# Reading a nanobody's interface with NrdR

The starting design is a nanobody that rests its CDR loops against a helical, largely acidic surface of the transcriptional repressor NrdR from an Actinomycetes bacterium. All structures and binding effects here are inferred by computation, not observed in experiments.

The target sequence: MHRFTTFERMDEVPLMITKTKGTRESFDRGKLISGVMAAAKGRPIDDDAVNALADSVEEELRLGGGGDVPSTRVGLAVLDRLRELDEVAYMRFASVYKNFDGAQDFQREAALLDKSPVS

The starting nanobody: QVQLVESGGGLVQAGGSLTLSCVASGRTSSVLLMGWFRQAPGKEREFVAAINRLVGRTNYADSVKGRFTISRDDAKNTVYLQMNSLKPEETAVYYCAASLRFSRGLPESSVTYWGQGTQVTVSS

Modelled complex:
């Protein structure tokens, strides 16, 4: 058996997120997963799907080249995957992420969910 | 990063069968769709088949429906393409492809990672 080396993740350069006010923070996979799980509460979305969503978002953002990633791109990447996984979880996540203030925000967002946006 | 390695290509007579394999390594948990494209000499690369990693939904090009089957083994990070009733026009380099997004089928523009390709030759 291998020299009992534990699985080591390469020490990757932190993926840095720039908030709208200009502050920087590192990408937090656990925080992203927690937000998705909150939006998916009671939905038929298992842990494997949430983990795959988080990993796919992180990988996509890292492939975007150098520099910081705007926090808006992180939220949109999550919404893109939730759109295909569960529309209710999508709407819940969007309501928090986009700071919905009333029923009109839900109506506008539901219009964006149209699964046949162009033929 | 994700690396894709195809195997199983070769020479087969028309009407015969062949199974291609694609093994993924690296950050494979990030991959949401996997599939196959092919490129015949002098032609554009074209979609063949795709499979959704999470729910197993499959999509096929019309030209291969009923003859080709895509499947997966998640424990081995491997996707298979079973090709039956092969035709000479299906001679091509077959490429494994992976996407970090969901989509209907697997649009070439959405492919994030490509394999090196494996040659399939169908003799008449």

Numbering runs sequentially along each chain, with no antibody scheme. The binder's CDR1 lies along the target helix bearing A52, D55 and E59, while CDR2 touches target A49. CDR3 spans from target E59 and E60 to a neighbouring helix bearing D80, R81, E84 and L85.

## CDR2 and CDR1 against the helices

We begin with V55L in the binder's CDR2, where valine has no lasting contact with the target. Give me a call on this substitution: keep, cut, or indifferent?

Keep; predicted binding improves, and this becomes the working design. The leucine just brushes target E84, so its extra length probably helps it reach a surface that valine misses.

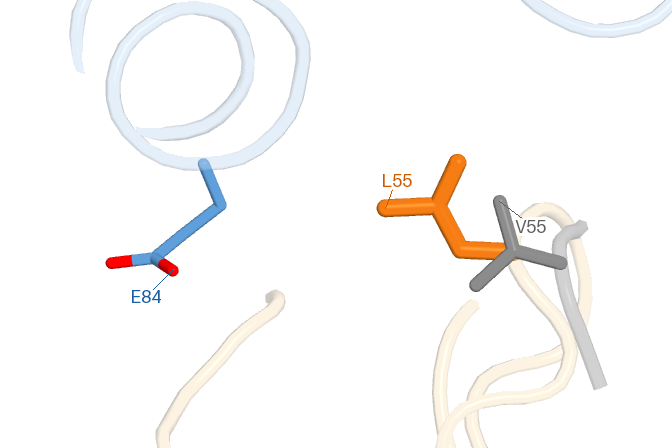
V55L beside target E84, with the old side chain in gray, the new one in orange and the target's residues in blue. Each close-up shows one of several predicted models, with close polar atoms joined by dashes; the text goes by what most predictions agree on, which may be fewer bonds.

Next come S30A and T112V. Binder S30 rests against target D55 and E59, and T112 in CDR3 grazes target L63. Does the pair bring about stronger predicted binding than that of the working design?

Yes, stronger binding is predicted, and both substitutions carry forward. A30 keeps the serine's contacts, V112 has no steady partner, and binder R27 gains a salt bridge to target E58. Alanine may fit this close approach without burying a hydroxyl, though this step cannot divide the credit.

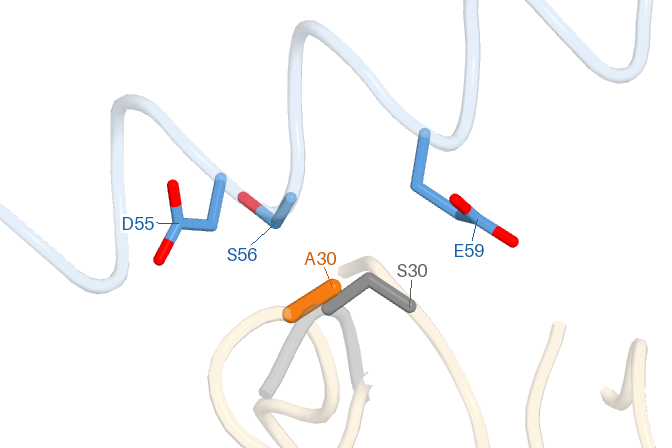
S30A with target D55, S56 and E59.

## The CDR3 loop

Binder S103 makes no steady contact, and R104 only skims target E84. Could S103G with R104P give the binder a tighter hold on the target?

No, the modelled hold stays similar, so the working design stands. Neither new residue engages the target, which suggests that the old side chains contribute little.

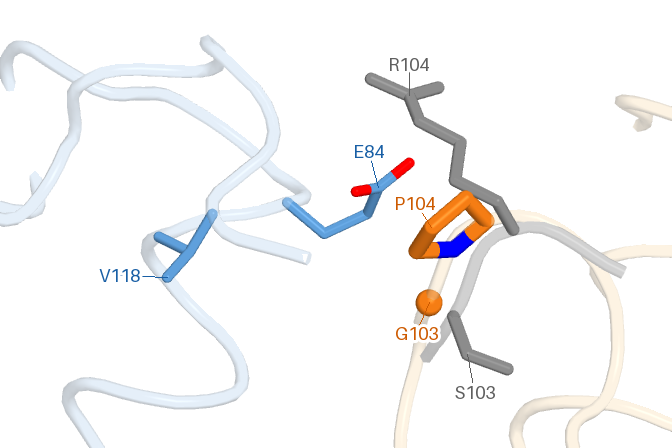
S103G and R104P with target E84 and V118.

Binder L100 lies against target E59 and E60, with a backbone hydrogen bond to target R81, while V112 has no regular partner. Would L100I with the reversion V112T be a gain or a loss for binding?

Neither one, by prediction, and neither substitution is kept. Isoleucine reproduces leucine's contacts, and threonine grazes target L63 again. New contacts elsewhere, including a salt bridge from binder R53 to target D48, bring no evident benefit.

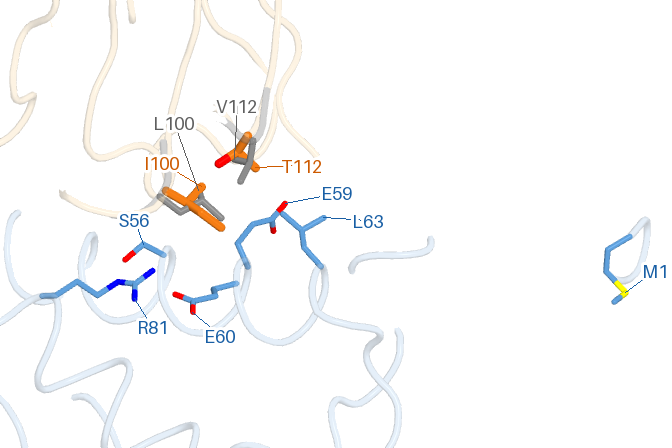
L100I and V112T among target residues including E59, E60, L63 and R81.

Now take R104P alone, replacing the arginine that skims target E84. Should I prioritize it when choosing which binders to make?

There is no particular reason to; computed binding is essentially unchanged, and R104 stays. Proline settles against target P117 and binder R101 against target D80, apparently an even trade for the arginine's light contact.

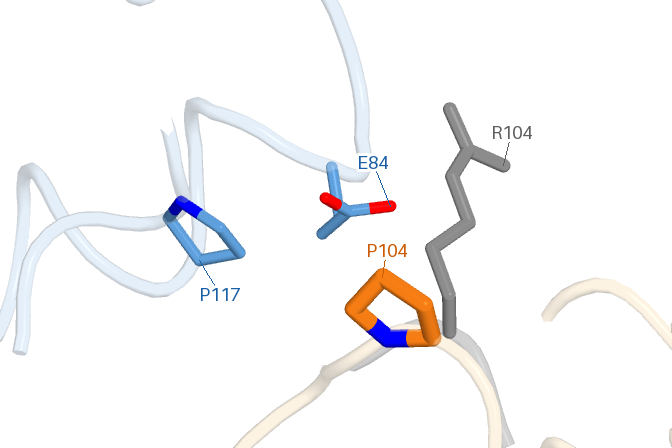
R104P with target E84 and P117.

F102Y adds a hydroxyl to a binder ring that lies across target R81, E84 and L85. What is your call: keep, cut, or indifferent?

Indifferent; predicted binding is flat, so F102 remains. Tyrosine still meets target E84 and L85 but leaves R81, hinting that this particular contact is dispensable.

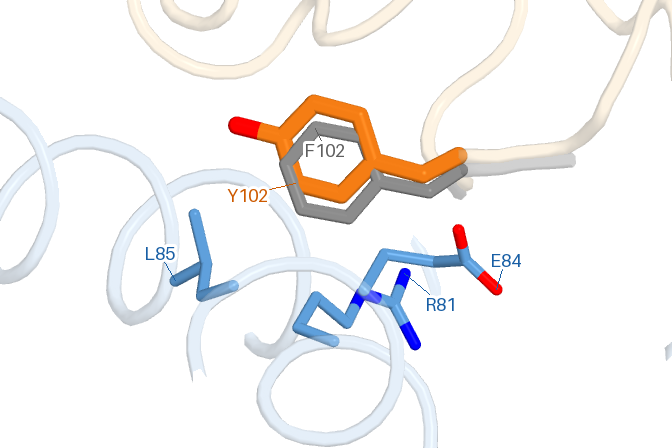
F102Y with target R81, E84 and L85.

F102G takes that same ring away from target R81, E84 and L85. Is binding expected to be stronger than in the working design?

No, predicted binding weakens, and glycine is set aside. Its backbone hydrogen-bonds to target D80, and binder L54 moves from target A52 to L85. These changes presumably cannot replace the surface that a side chain buries at position 102.

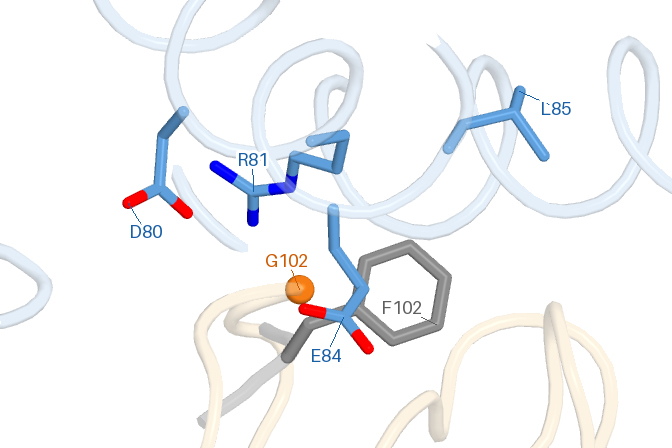
F102G with target D80, R81, E84 and L85.

The next step pairs F102L, at that same patch, with Y113F, where the binder's tyrosine hydrogen-bonds to target E59. Could they tighten the hold?

No, the computed hold is much the same, and the pair is not adopted. L102 contacts only target E84, and F113 brushes target L63. Binder Q1 also loses its backbone hydrogen bond to E59, while L54 trades target A52 for L85. Leucine seems to supply enough bulk, although opposing effects could be cancelling.

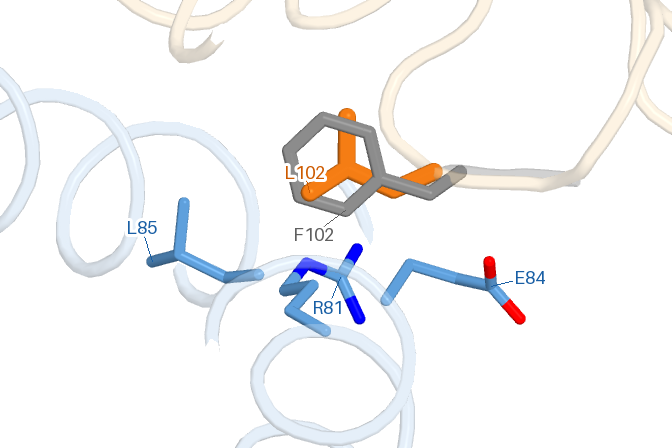
F102L with target R81, E84 and L85.

## CDR1 and the acidic helix

Binder A30 sits against target D55 and E59, and Y113 hydrogen-bonds to that same E59. Would A30K with Y113R, placing positive charges by these acids, be a gain or a loss?

A large predicted loss, and the working design stays. No reliable bound arrangement emerges, so there are no contacts to interpret. Lysine may be too long for alanine's space despite its complementary charge, but the arginine could also be responsible.

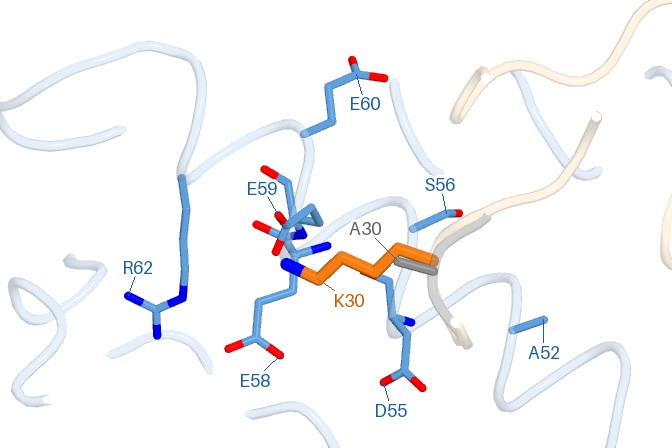
A30K laid onto the working design's pose, near target residues including D55, S56 and E59.

Now A30D changes that same alanine beside target D55 and E59, and L55F changes the binder leucine that lightly touches target E84 and L85. Should I put this pair high on the list to make?

No, deprioritize it; expected binding falls sharply. The binder cannot be placed on the target with confidence. Repulsion between aspartate and the target's acids is plausible, and crowding at position 30 would fit both this step and the lysine one. The phenylalanine's share is unknown.

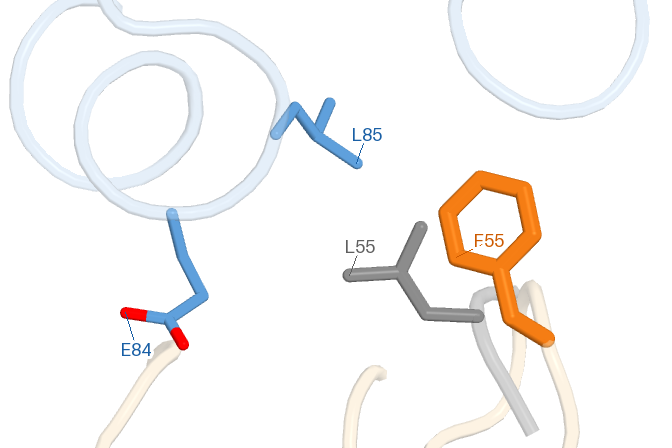
L55F laid onto the working design's pose, with target E84 and L85.

Binder R27 forms salt bridges with target E58 and E59, close to target R62, and binder S29 hydrogen-bonds to target D55. Give me a call on R27K with S29I: keep, cut, or indifferent?

Cut; modelled binding worsens. Lysine bridges only to E59, and isoleucine lies against target N51, A52 and D55 without the hydrogen bond. The added nonpolar contact probably fails to repay the lost polar interactions, though either substitution could dominate.

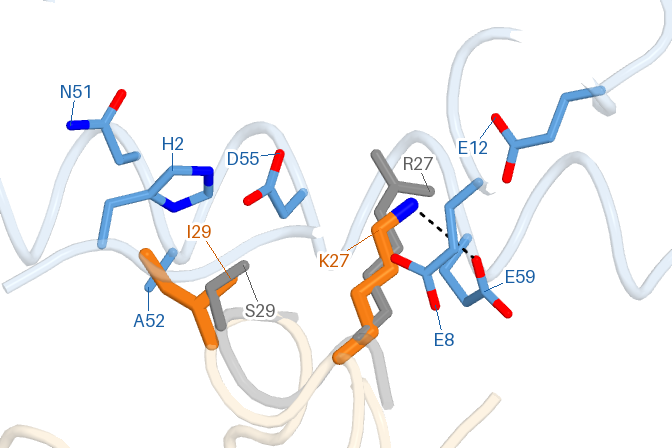
R27K and S29I among target residues including N51, A52, D55 and E59.

Binder L32 nestles against target A52 and S56, whereas S109 in CDR3 has no steady contact. Does L32D with S109D bring about stronger binding than the working design is predicted to have?

No, predicted binding weakens greatly, and both are dropped. No dependable pose is found. A likely cause is the cost of burying a charge in leucine's place on an already acidic helix, but S109D is not tested separately.

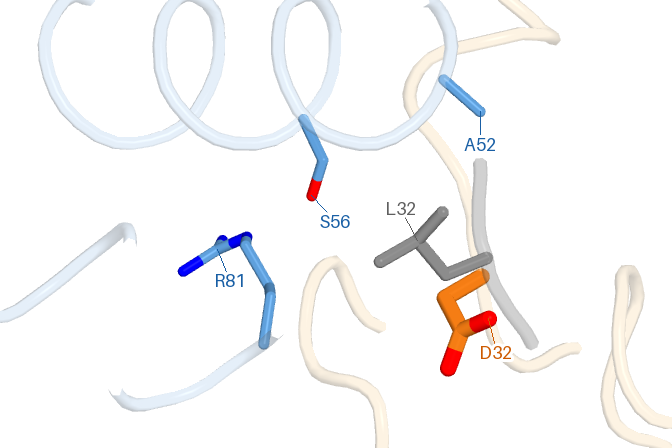
L32D with target A52, S56 and R81.

## CDR3 and neighbouring CDR2

Return to binder L100, which lies on target E59 and E60 and bonds through its backbone to R81. Binder V111 has no lasting contact. Could L100Y with V111R give a tighter hold?

No, the predicted hold is looser, so we leave both behind. Tyrosine keeps the backbone bond and meets target S56, E59 and L63, and the arginine also reaches L63. But the binder shifts: its Q1 loses the bond to target E59, R27 the bridge to E58, and S29 its packing against D55. The larger side chains may be levering CDR1 out of place.

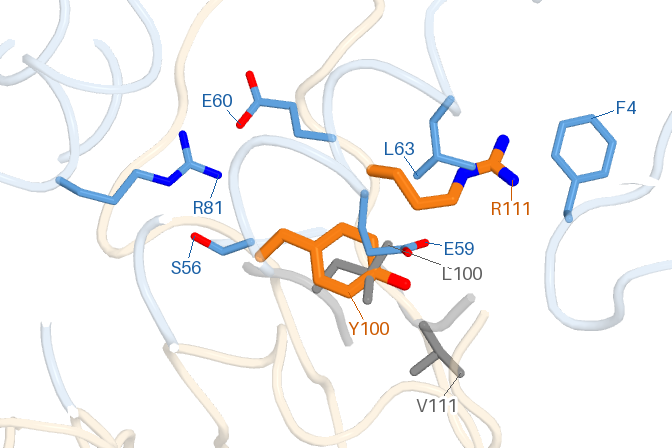
L100Y and V111R among target residues including S56, E59, E60, L63 and R81.

S103F puts a ring where the binder's serine has no steady partner. Would it be a gain or a loss for binding?

Neither one is predicted, and serine stays. Phenylalanine reaches target V118 and S119 at the chain's end, while binder R101 loses its salt bridge to target E60. The changes may offset each other, or contact with a terminus may be worth little.

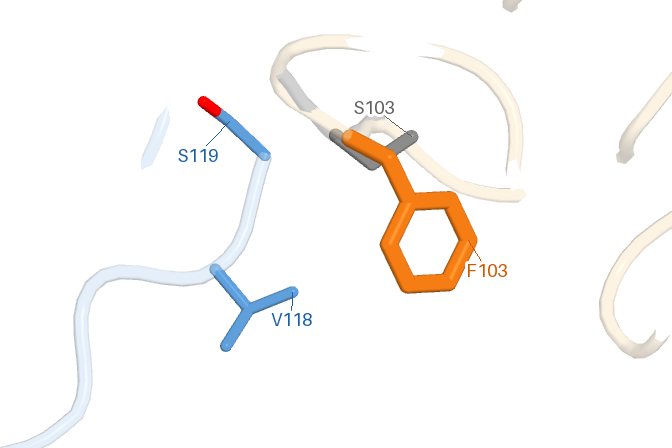
S103F with target V118 and S119.

Consider N52D with F102L. Binder N52 in CDR2 has no steady contact, and F102 covers target R81, E84 and L85. Should I prioritize this pair for making?

Yes, prioritize it; predicted binding rises, and both join the working design. As before, L102 rests on target E84 and binder L54 moves from target A52 to L85. Since F102L with Y113F is neutral, either N52D helps here or Y113F masks a benefit of leucine there. Binder D52 has no steady target contact, so the contacts do not settle the matter.

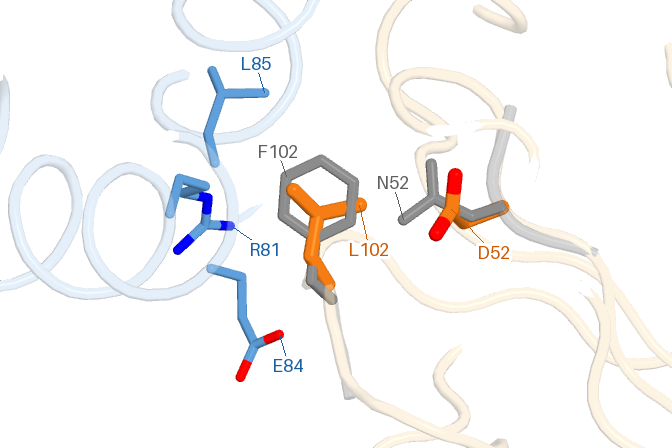
N52D and F102L with target R81, E84 and L85.

## The whole interface

The best design carries S30A, N52D, V55L, F102L and T112V. It is predicted to bind far better than the start, with a confidently modelled interface in which binder R57 bridges to target E84, L55 meets target L85, and V112 meets target L63.

Its sequence: QVQLVESGGGLVQAGGSLTLSCVASGRTSAVLLMGWFRQAPGKEREFVAAIDRLLGRTNYADSVKGRFTISRDDAKNTVYLQMNSLKPEETAVYYCAASLRLSRGLPESSVVYWGQGTQVTVSS

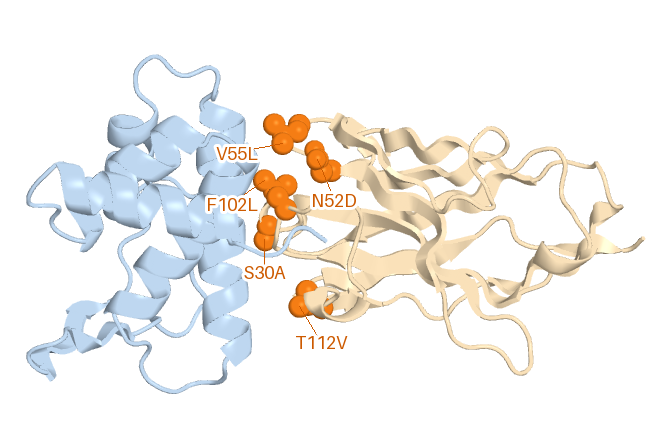
The whole final complex, with the target in pale blue, the binder in pale orange and side chains that differ from the start as orange spheres.

What, then, does NrdR want from a binder? The predictions favor well-placed polar partners for its acids: binder R27 for target E12, E58 and E59, binder R101 for target E60 and D80, and binder S29 for target D55. Binder Y113 also bonds to target E59, though that bond may be dispensable.

Among these polar contacts, the predictions favor a small residue at binder position 30, leucine at 32 and 55, and leucine or isoleucine at 100. Position 102 appears to need nonpolar bulk but not necessarily a ring, while 103 and 104 tolerate change. They argue against glycine at 102 and, with the caution due to paired substitutions, against charge at 30 or 32, giving up the polar contacts at 27 and 29, and extra bulk at 100 and 111.